Designing a minibinder against a JAB domain-containing protein from Nitrososphaeria

Target sequence: MDFGFLGGKKNKDPDQNRRKKKTIAITQNVINGLISYAKMHHPFEGILILGGERKKTEIFINNLVIPPFSVHGPFYSGFPINELPFDLNYLGTAHSHPSGSSQPSLEDLNHFYGIISIIICHPYEEEDIHAYDSQGREVLFERRN

Starting minibinder, 63 residues: SPEEVYRLFRRYYSEEQIRQRLRPFLKMLGISYEDLTREERLAALEEMYNKFNTPNIRFALPQ

Here is the predicted structure of the unmutated complex.
């Protein structure tokens, strides 16, 4: 009897394609900017756009863009993507969680933009910064300079 | 000048959007937006723009 989704028939594991994960690097100035911006908006969510470069072996986040429109609230922030300036190298978004939860909400996952999402949660210190891929899985990053 | 910064913002932001950006900035400084004159609000907008007009962080504004 097939167990379908509940227990999963463990066939021979499908070939695990070796996934080449790029390193995610974030400059100290971006880290400091995330912290300052989140504290400024507390107790409401703040949202920023992550700028930088998509290189062969890494995703390098080195600047922040304040979006032209956002709705600020304790549990939600967002912006219309079509109002972003032409010619910026956008990698994703960062937003704050005044609740202190590091976890992406369902709405965060449904409105995922770019290739990386950052959540910084209260009390907004460097250790409160968490990065996620488009499937909501946490990914590691390294501080650059 | 404050008027130049204001016109720059208005090309892309409504008055309400400017207020939504400026009020939290002023609150961090212990200043109530509602207590300021128009001239003081324009000067504060320029100060905020200058703080967030760096290679590391900037407003999304037209080129």
């Amino acid at each position: 009897m097939d167990f379908g989704f509940l227990g999963g028939k463990k066939n021979k594991d499908p070939d695990q394609n070796r996934r080449k994960k790029k390193t995610i690097a974030i400059t100290q100035n971006v880290i400091n900017g995330l912290i300052s911006y989140a504290k400024m908006h507390h107790p409401f969510e703040g949202i920023l756009i992550l700028g930088g470069e998509r290189k062969k072996t890494e995703i390098f986040i080195n600047n922040l863009v304040i979006p032209p429109f956002s709705v600020h609230g304790p549990f939600y922030s967002g912006f219309p993507i079509n109002e972003l300036p032409f010619d910026l190298n956008y990698l994703g978004t960062a937003h704050s969680h005044p609740s202190g939860s590091s976890q992406p909400s369902l709405e965060d996952l449904n409105h995922f933009y770019g290739i990386i999402s950052i959540i910084i949660c209260h009390p907004y210190e460097e250790e409160d910064i968490h990065a996620y891929d488009s499937q909501g899985r946490e990914v590691l990053f390294e501080r650059r300079n | 000048s404050p008027e130049e910064v204001y016109r720059l913002f208005r090309r892309y932001y409504s008055e309400e959007q400017i207020r939504q950006r400026l009020r939290p900035f002023l609150k961090m400084l212990g200043i109530s937006y509602e207590d300021l004159t128009r001239e003081e609000r324009l000067a504060a907008l320029e100060e905020m723009y200058n703080k967030f007009n760096t290679p590391n962080i900037r407003f999304a504004l037209p080129q």

The site on the target includes a strand carrying Leu64 and Ile66, a loop with Pro67 and Pro68, and a helix bearing Met40. In the starting design, binder residues 56 to 60 run along that strand and form backbone hydrogen bonds with it. Binder Tyr12 and Tyr13 rest against target Pro68, while binder Met28 and Phe52 meet target Met40.

All structures and shifts in binding described here come from computation, not experiment. Each design is made from, and compared with, the best so far, called the incumbent. Changes always refer to binder residues.

1. Q: Could you tell me whether p.Phe25Pro with p.Phe59Tyr improves affinity? A: No, predicted affinity drops sharply. In the incumbent, binder Phe25 in helix 2 grazes target Met40, and binder Phe59 in the strand lies against target Ile66. The variant cannot be placed reliably. Proline may disrupt the helix, or the added hydroxyl may suit a nonpolar contact poorly.

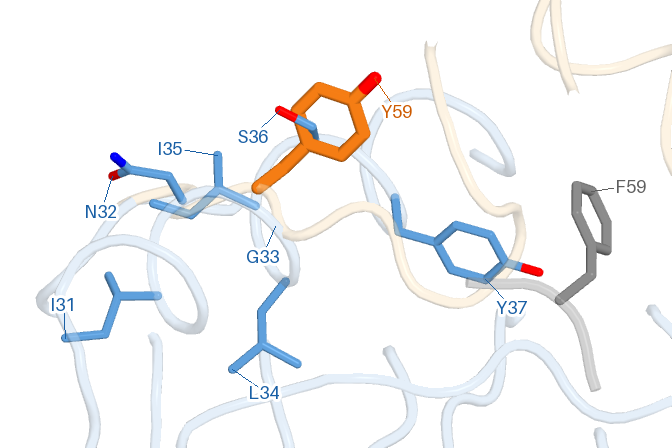
The p.Phe59Tyr change overlaid on the earlier pose, with the old side chain gray, the new one orange and target residues, including Gly33, Leu34 and Tyr37, blue. Throughout, dashed lines are the polar contacts of just the one model drawn; the discussion ignores those that don't recur across predictions.

2. Q: How does p.Tyr13Phe with p.Arg58Trp stack up against the incumbent? A: Far behind it in predicted binding. Binder Tyr13, in a loop, touches target Pro68. Binder Arg58 hydrogen-bonds to target Asn63 and pairs its backbone with target Leu64 and Ile66. Tryptophan may fit this strand position badly, but no dependable pose emerges to show it.

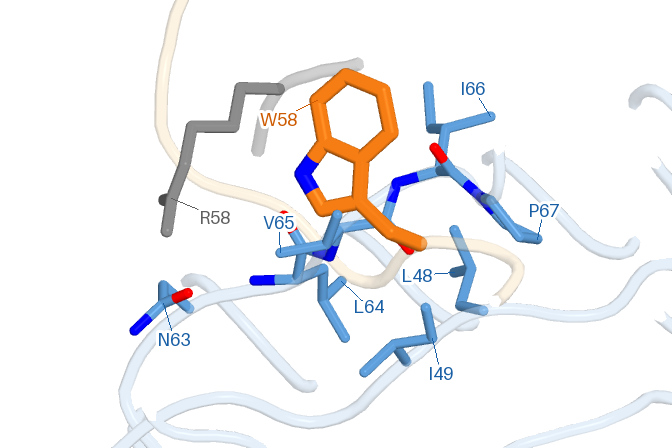
The p.Arg58Trp change on the earlier pose, with target Asn63, Leu64, Val65 and Ile66.

3. Q: How would you describe the impact of p.Phe25Ala with p.Arg58His on binding? A: Strongly negative, by prediction. Alanine removes the ring that brushes target Met40, and histidine may be too short to reach target Asn63 as arginine does. Both explanations are inferences, since the variant's placement is uncertain.

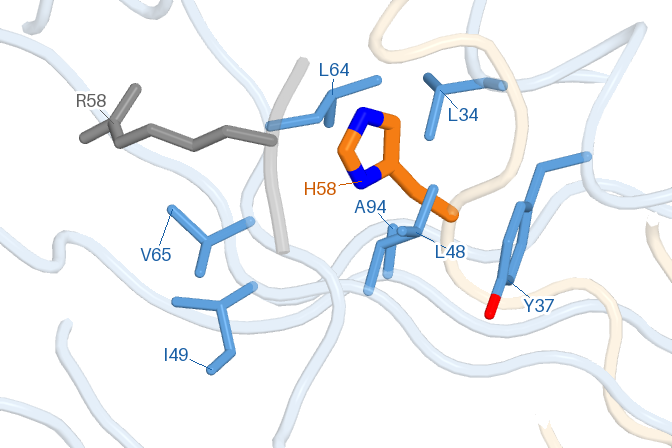
The p.Arg58His change on the earlier pose, with target Leu48, Leu64 and Val65.

4. Q: Does p.Phe25Lys with p.Ile57Arg improve affinity? A: No, computed affinity falls steeply. Binder Ile57, in the strand, nestles against target Leu64 and Ile66, and binder Phe25 lies near target Met40. Both changes bring charge to nonpolar surroundings, which may be why no convincing complex is found.

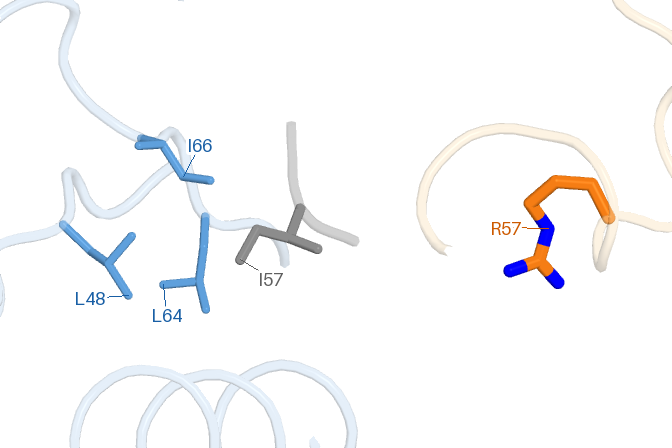
The p.Ile57Arg change on the earlier pose, with target Leu48, Leu64 and Ile66.

5. Q: How does p.Ile18Ala with p.Asn56Ser compare with the incumbent? A: Far behind it in modelled binding. Binder Ile18, in helix 2, has no lasting target contact, though it may support the fold. Binder Asn56, just before the strand, touches target Asn29 and bonds backbone to backbone with target Leu64. Shortening either side chain could cost packing, but the variant has no reliable pose to inspect.

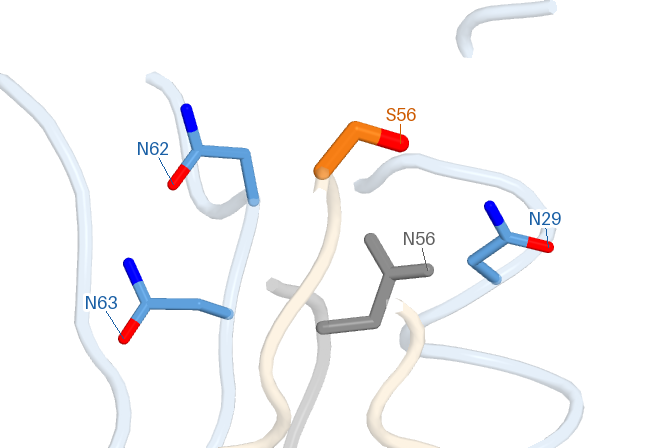
The p.Asn56Ser change on the earlier pose, with target Asn29, Asn62 and Asn63.

6. Q: What is the impact of p.Arg21Leu with p.Pro24Ala on binding? A: Strongly positive, by prediction, and this design becomes the incumbent. In helix 2, binder Arg21 contacts target Ile66 and hydrogen-bonds to the backbone of target Pro67 and Pro68, whereas leucine only skims target Tyr37, His41 and Ile66. Binder Ala24 settles onto target Met40, which the proline hardly reaches. Binder Tyr13 also gains contact with target Pro67, and binder Lys27 bonds to the backbone of target His42. Removing proline may give a more regular helix that seats better, although neither change is tested alone.

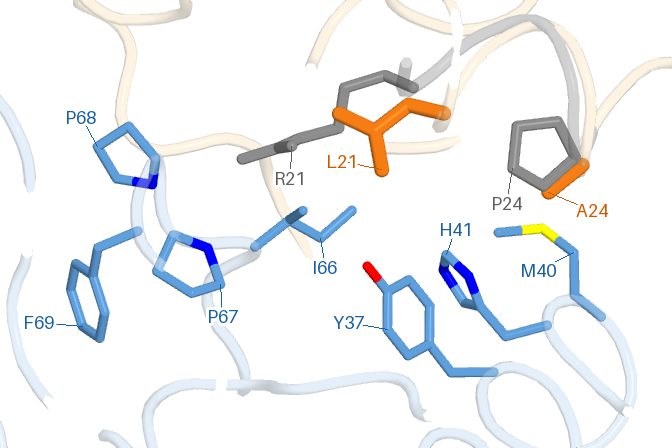
The p.Arg21Leu and p.Pro24Ala changes, with target Tyr37, Met40, His41 and Ile66.

7. Q: Could you tell me whether p.Tyr13Phe with p.Leu29Lys improves affinity? A: Yes, predicted affinity improves, and both changes carry forward. Binder Phe13 loses the tyrosine's hydrogen bond to the backbone of target Ile66 but stays against target Pro67 and Pro68, whose rings suit an aromatic partner. Binder position 29, in helix 2, has no persistent target contact before or after, while binder Gln20 picks up target Phe69. These contacts do not settle which change helps.

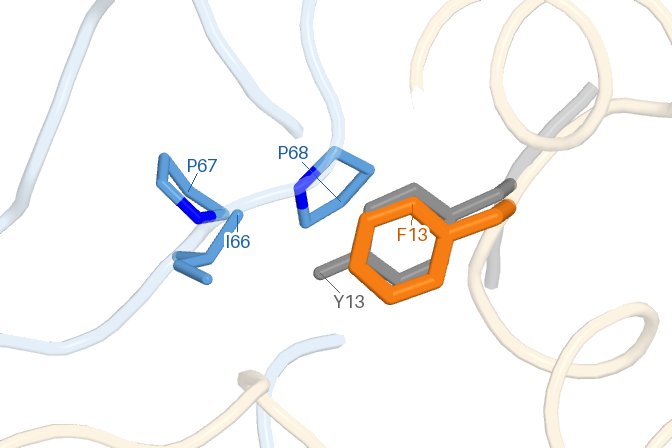
The p.Tyr13Phe change, with target Ile66, Pro67 and Pro68.

8. Q: How does p.Lys27Arg with p.Met28Tyr stack up against the incumbent? A: Ahead of it in computed binding, so it takes over. In helix 2, binder Lys27 bonds to the backbone of target His42, whereas arginine bonds to that of target His41 and leans on target Phe44. Binder Tyr28 keeps the methionine's contact with target Met40 and adds target Lys39. Binder Phe25 and Phe52 gain packing on target Met40, binder Ala24 shifts from there to target His41, and binder Gln17 and Gln20 leave target Phe69. Together, the larger side chains appear to cover the end of the target helix more fully.

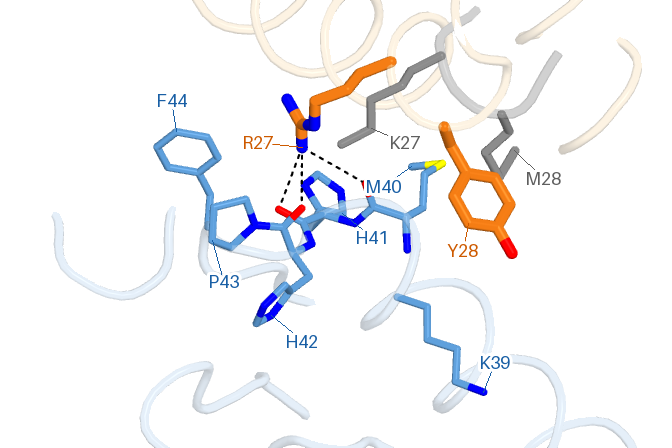
The p.Lys27Arg and p.Met28Tyr changes, with target Lys39, Met40, His41, His42 and Phe44.

9. Q: How would you describe the impact of p.Ala24Leu with p.Arg27Phe? A: Very negative for predicted binding. Binder Leu24 still meets target His41, but binder Phe27 loses the arginine's hold on target His41 and Phe44, and its ring cannot donate that hydrogen bond. Binder Phe25 and Phe52 also leave target Met40, and binder Tyr28 leaves target Lys39, perhaps because leucine crowds the helix outward. A new contact between binder Arg58 and target Val65 does not compensate.

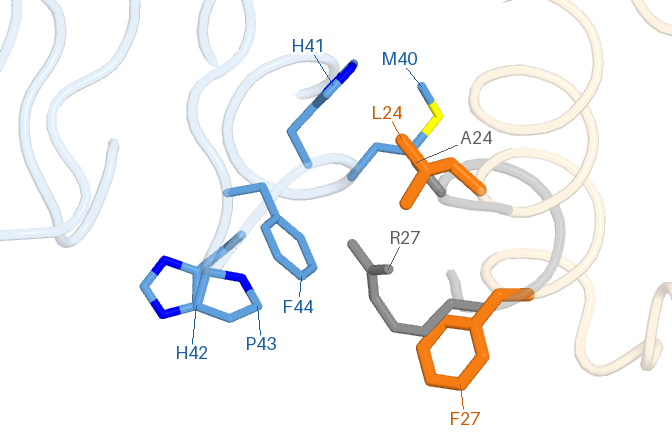
The p.Ala24Leu and p.Arg27Phe changes, with target Met40, His41 and Phe44.

10. Q: Does p.Phe13Tyr with p.Phe59Met improve affinity? A: No, modelled affinity drops sharply. Binder Phe13 covers target Pro67 and Pro68, and binder Phe59 sits on target Ile66, but the variant has no trustworthy pose. Earlier incumbents accommodate tyrosine at 13, so suspicion falls more on trading the strand's rigid ring for flexible methionine.

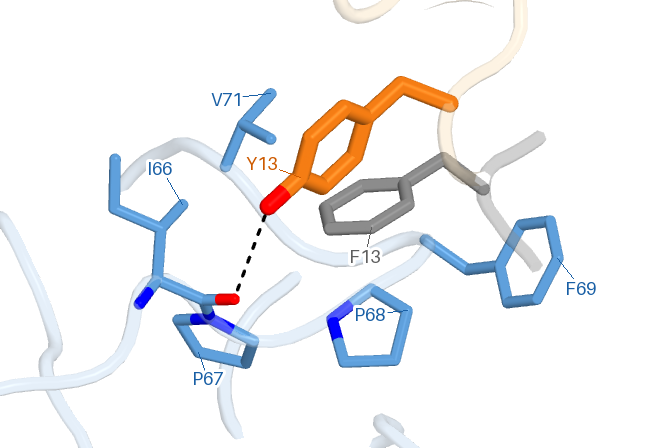
The p.Phe13Tyr change, with target Ile66, Pro67, Pro68 and Phe69.

11. Q: How does p.Arg27Ser with p.Tyr28Ile compare with the incumbent? A: Far behind it in predicted binding. Binder Ser27 keeps neither target His41 nor Phe44, and binder Ile28 holds target Met40 but not Lys39. Binder Ala24 slips from target His41 to Met40, which binder Phe25 leaves, while binder Gln17 regains target Phe69. The shorter side chains probably lack the reach this patch needs.

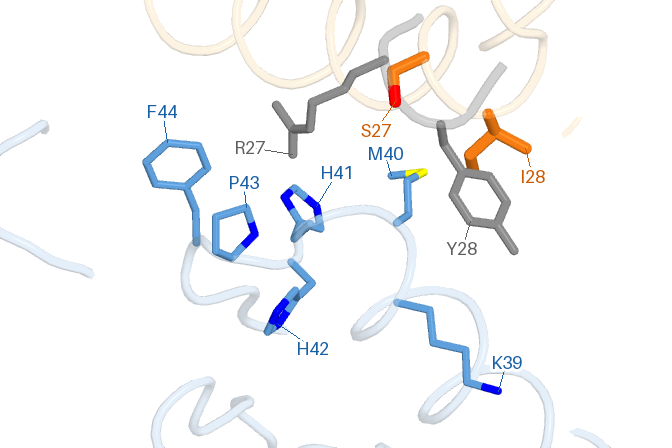
The p.Arg27Ser and p.Tyr28Ile changes, with target Lys39, Met40, His41 and Phe44.

12. Q: What is the impact of p.Phe59Leu with p.Ala60Val on binding? A: Strongly negative, as computed. Binder Phe59 rests on target Ile66, and binder Ala60, just past the strand, pairs with that residue's backbone and touches target Phe86. The variant cannot be positioned with confidence. Leucine may fill the ring's space poorly, or branched valine may crowd the backbone pairing.

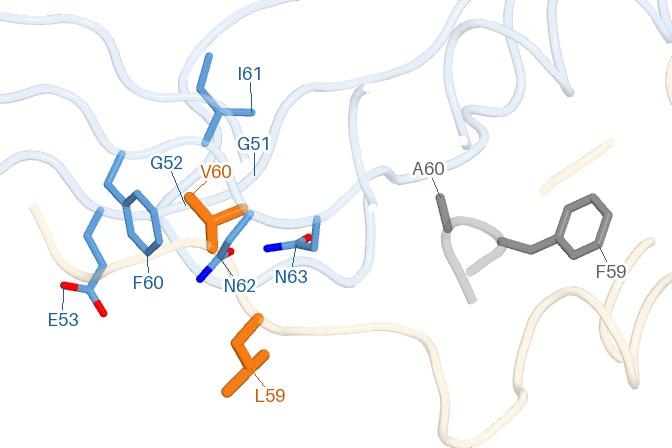
The p.Phe59Leu and p.Ala60Val changes on the earlier pose, with target Phe60, Ile61, Asn62 and Asn63.

13. Q: Could you tell me whether p.Phe13Asn with p.Phe59Tyr improves affinity? A: No, predicted affinity falls a long way. Asparagine removes the ring lying on target Pro67 and Pro68, and tyrosine adds a hydroxyl to the ring on target Ile66. No reliable pose results, plausibly because both nonpolar contacts become more polar.

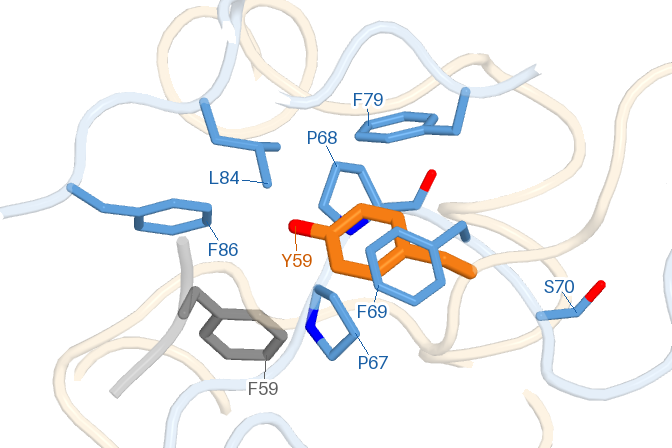
The p.Phe59Tyr change on the earlier pose, with target Pro67, Pro68, Phe69 and Phe86.

14. Q: How does p.Tyr28Leu with p.Pro62Lys stack up against the incumbent? A: Far behind it in computed binding. Binder Leu28 retains target Met40 but loses target Lys39, and binder Ala24 moves from target His41 to Met40. In the binder's tail, Pro62 sits against target Pro85, which lysine scarcely reaches. Lost packing at either spot could account for the decline.

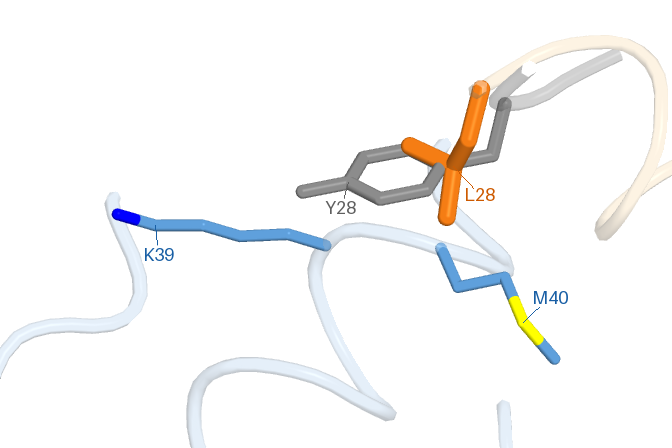
The p.Tyr28Leu change, with target Lys39 and Met40.

15. Q: How would you describe the impact of p.Asn56His with p.Phe59Asn? A: Very negative for modelled binding. Binder Asn56 contacts target Asn29 and bonds to the backbones of target Asn29 and Leu64, a fit that bulkier histidine may disturb. Asparagine at binder position 59 offers target Ile66 little nonpolar surface. Without a dependable pose, both explanations remain tentative.

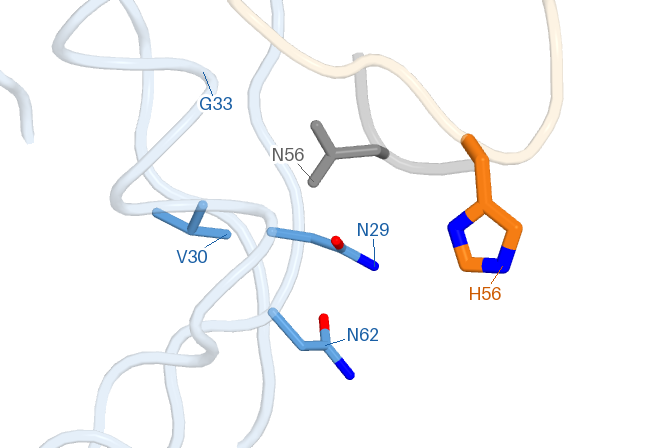
The p.Asn56His change on the earlier pose, with target Asn29, Val30, Gly33 and Asn62.

16. Q: Does p.Phe52Asn with p.Ala60Ser improve affinity? A: No, predicted affinity drops steeply. Binder Phe52 reaches from a loop to bridge target Met40 and Ile66, and binder Ala60 meets target Phe86. Polar replacements probably suit these hydrophobic partners poorly, though the variant's placement is too uncertain to say more.

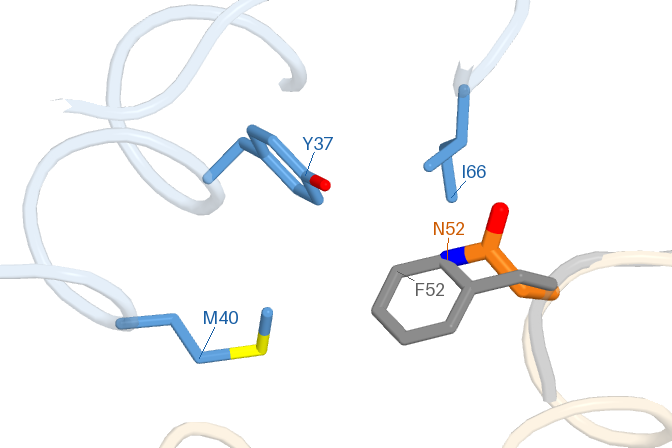
The p.Phe52Asn change on the earlier pose, with target Tyr37, Met40 and Ile66.

17. Q: How does p.Phe13Tyr with p.Phe52Thr compare with the incumbent? A: Far behind it in predicted binding. Binder Tyr13 keeps target Pro67 and Pro68 and regains its bond to the backbone of target Ile66. Binder Thr52, however, loses target Met40 and only brushes target Ile66. Binder Phe25 leaves target Met40, binder Arg27 leaves target Phe44, binder Ala24 moves from target His41 to Met40, and binder Gln17 gains target Ser70. The missing ring at 52 seems the likelier cause, though it is not isolated.

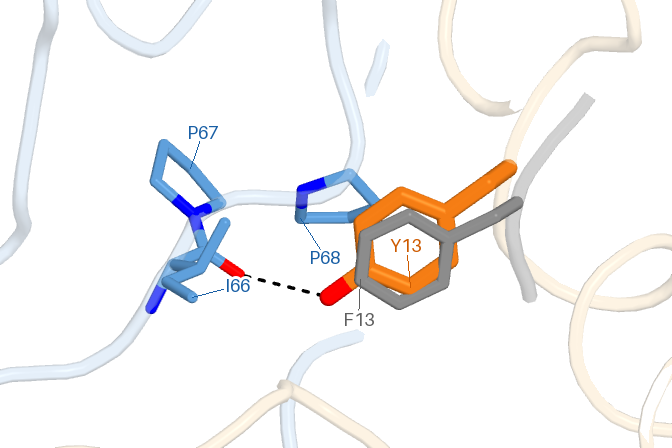
The p.Phe13Tyr change, with target Ile66, Pro67 and Pro68.

The best overall is design 8, which carries p.Tyr13Phe, p.Arg21Leu, p.Pro24Ala, p.Lys27Arg, p.Met28Tyr and p.Leu29Lys. It is predicted to bind far better than the starting design, and its interface is modelled with confidence.

Final sequence: SPEEVYRLFRRYFSEEQIRQLLRAFLRYKGISYEDLTREERLAALEEMYNKFNTPNIRFALPQ

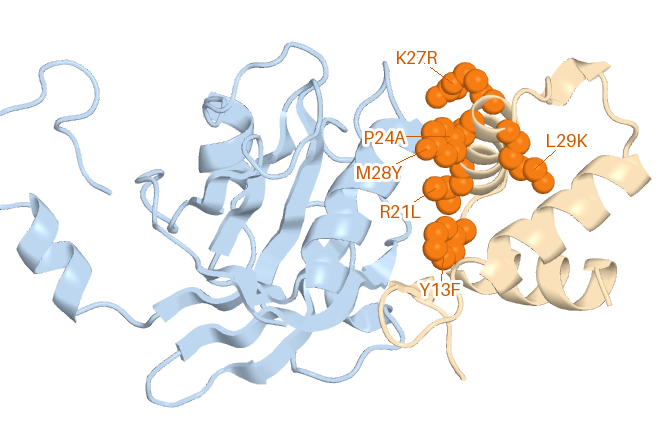
The whole final complex, with the target pale blue, the binder pale orange and the side chains that differ from the start as orange spheres.

What does this target want from a binder? Because every change comes paired with another, the preferences at single positions are inferences. The predictions favor backbone pairing between binder residues 56 to 60 and target Leu64 and Ile66, with Asn56 and a small Ala60 at the ends of that binder segment. Nonpolar binder Leu21, Phe52, Ile57 and Phe59 surround target Ile66. An aromatic ring at binder position 13 covers target Pro67 and Pro68, and binder Tyr12 and Pro62 meet target Pro85.

Along binder helix 2, the predictions favor small, helix-friendly Ala24, aromatic Phe25 on target Met40, and Tyr28 spanning target Lys39 and Met40. A long hydrogen-bond donor, binder Arg27, reaches both the backbone of target His41 and the side of target Phe44. They disfavor designs that put proline within this helix, shorten binder residues 27 or 28, bring polar or charged groups to binder positions 52 or 57, or replace binder Arg58 or Phe59, even with a close relative.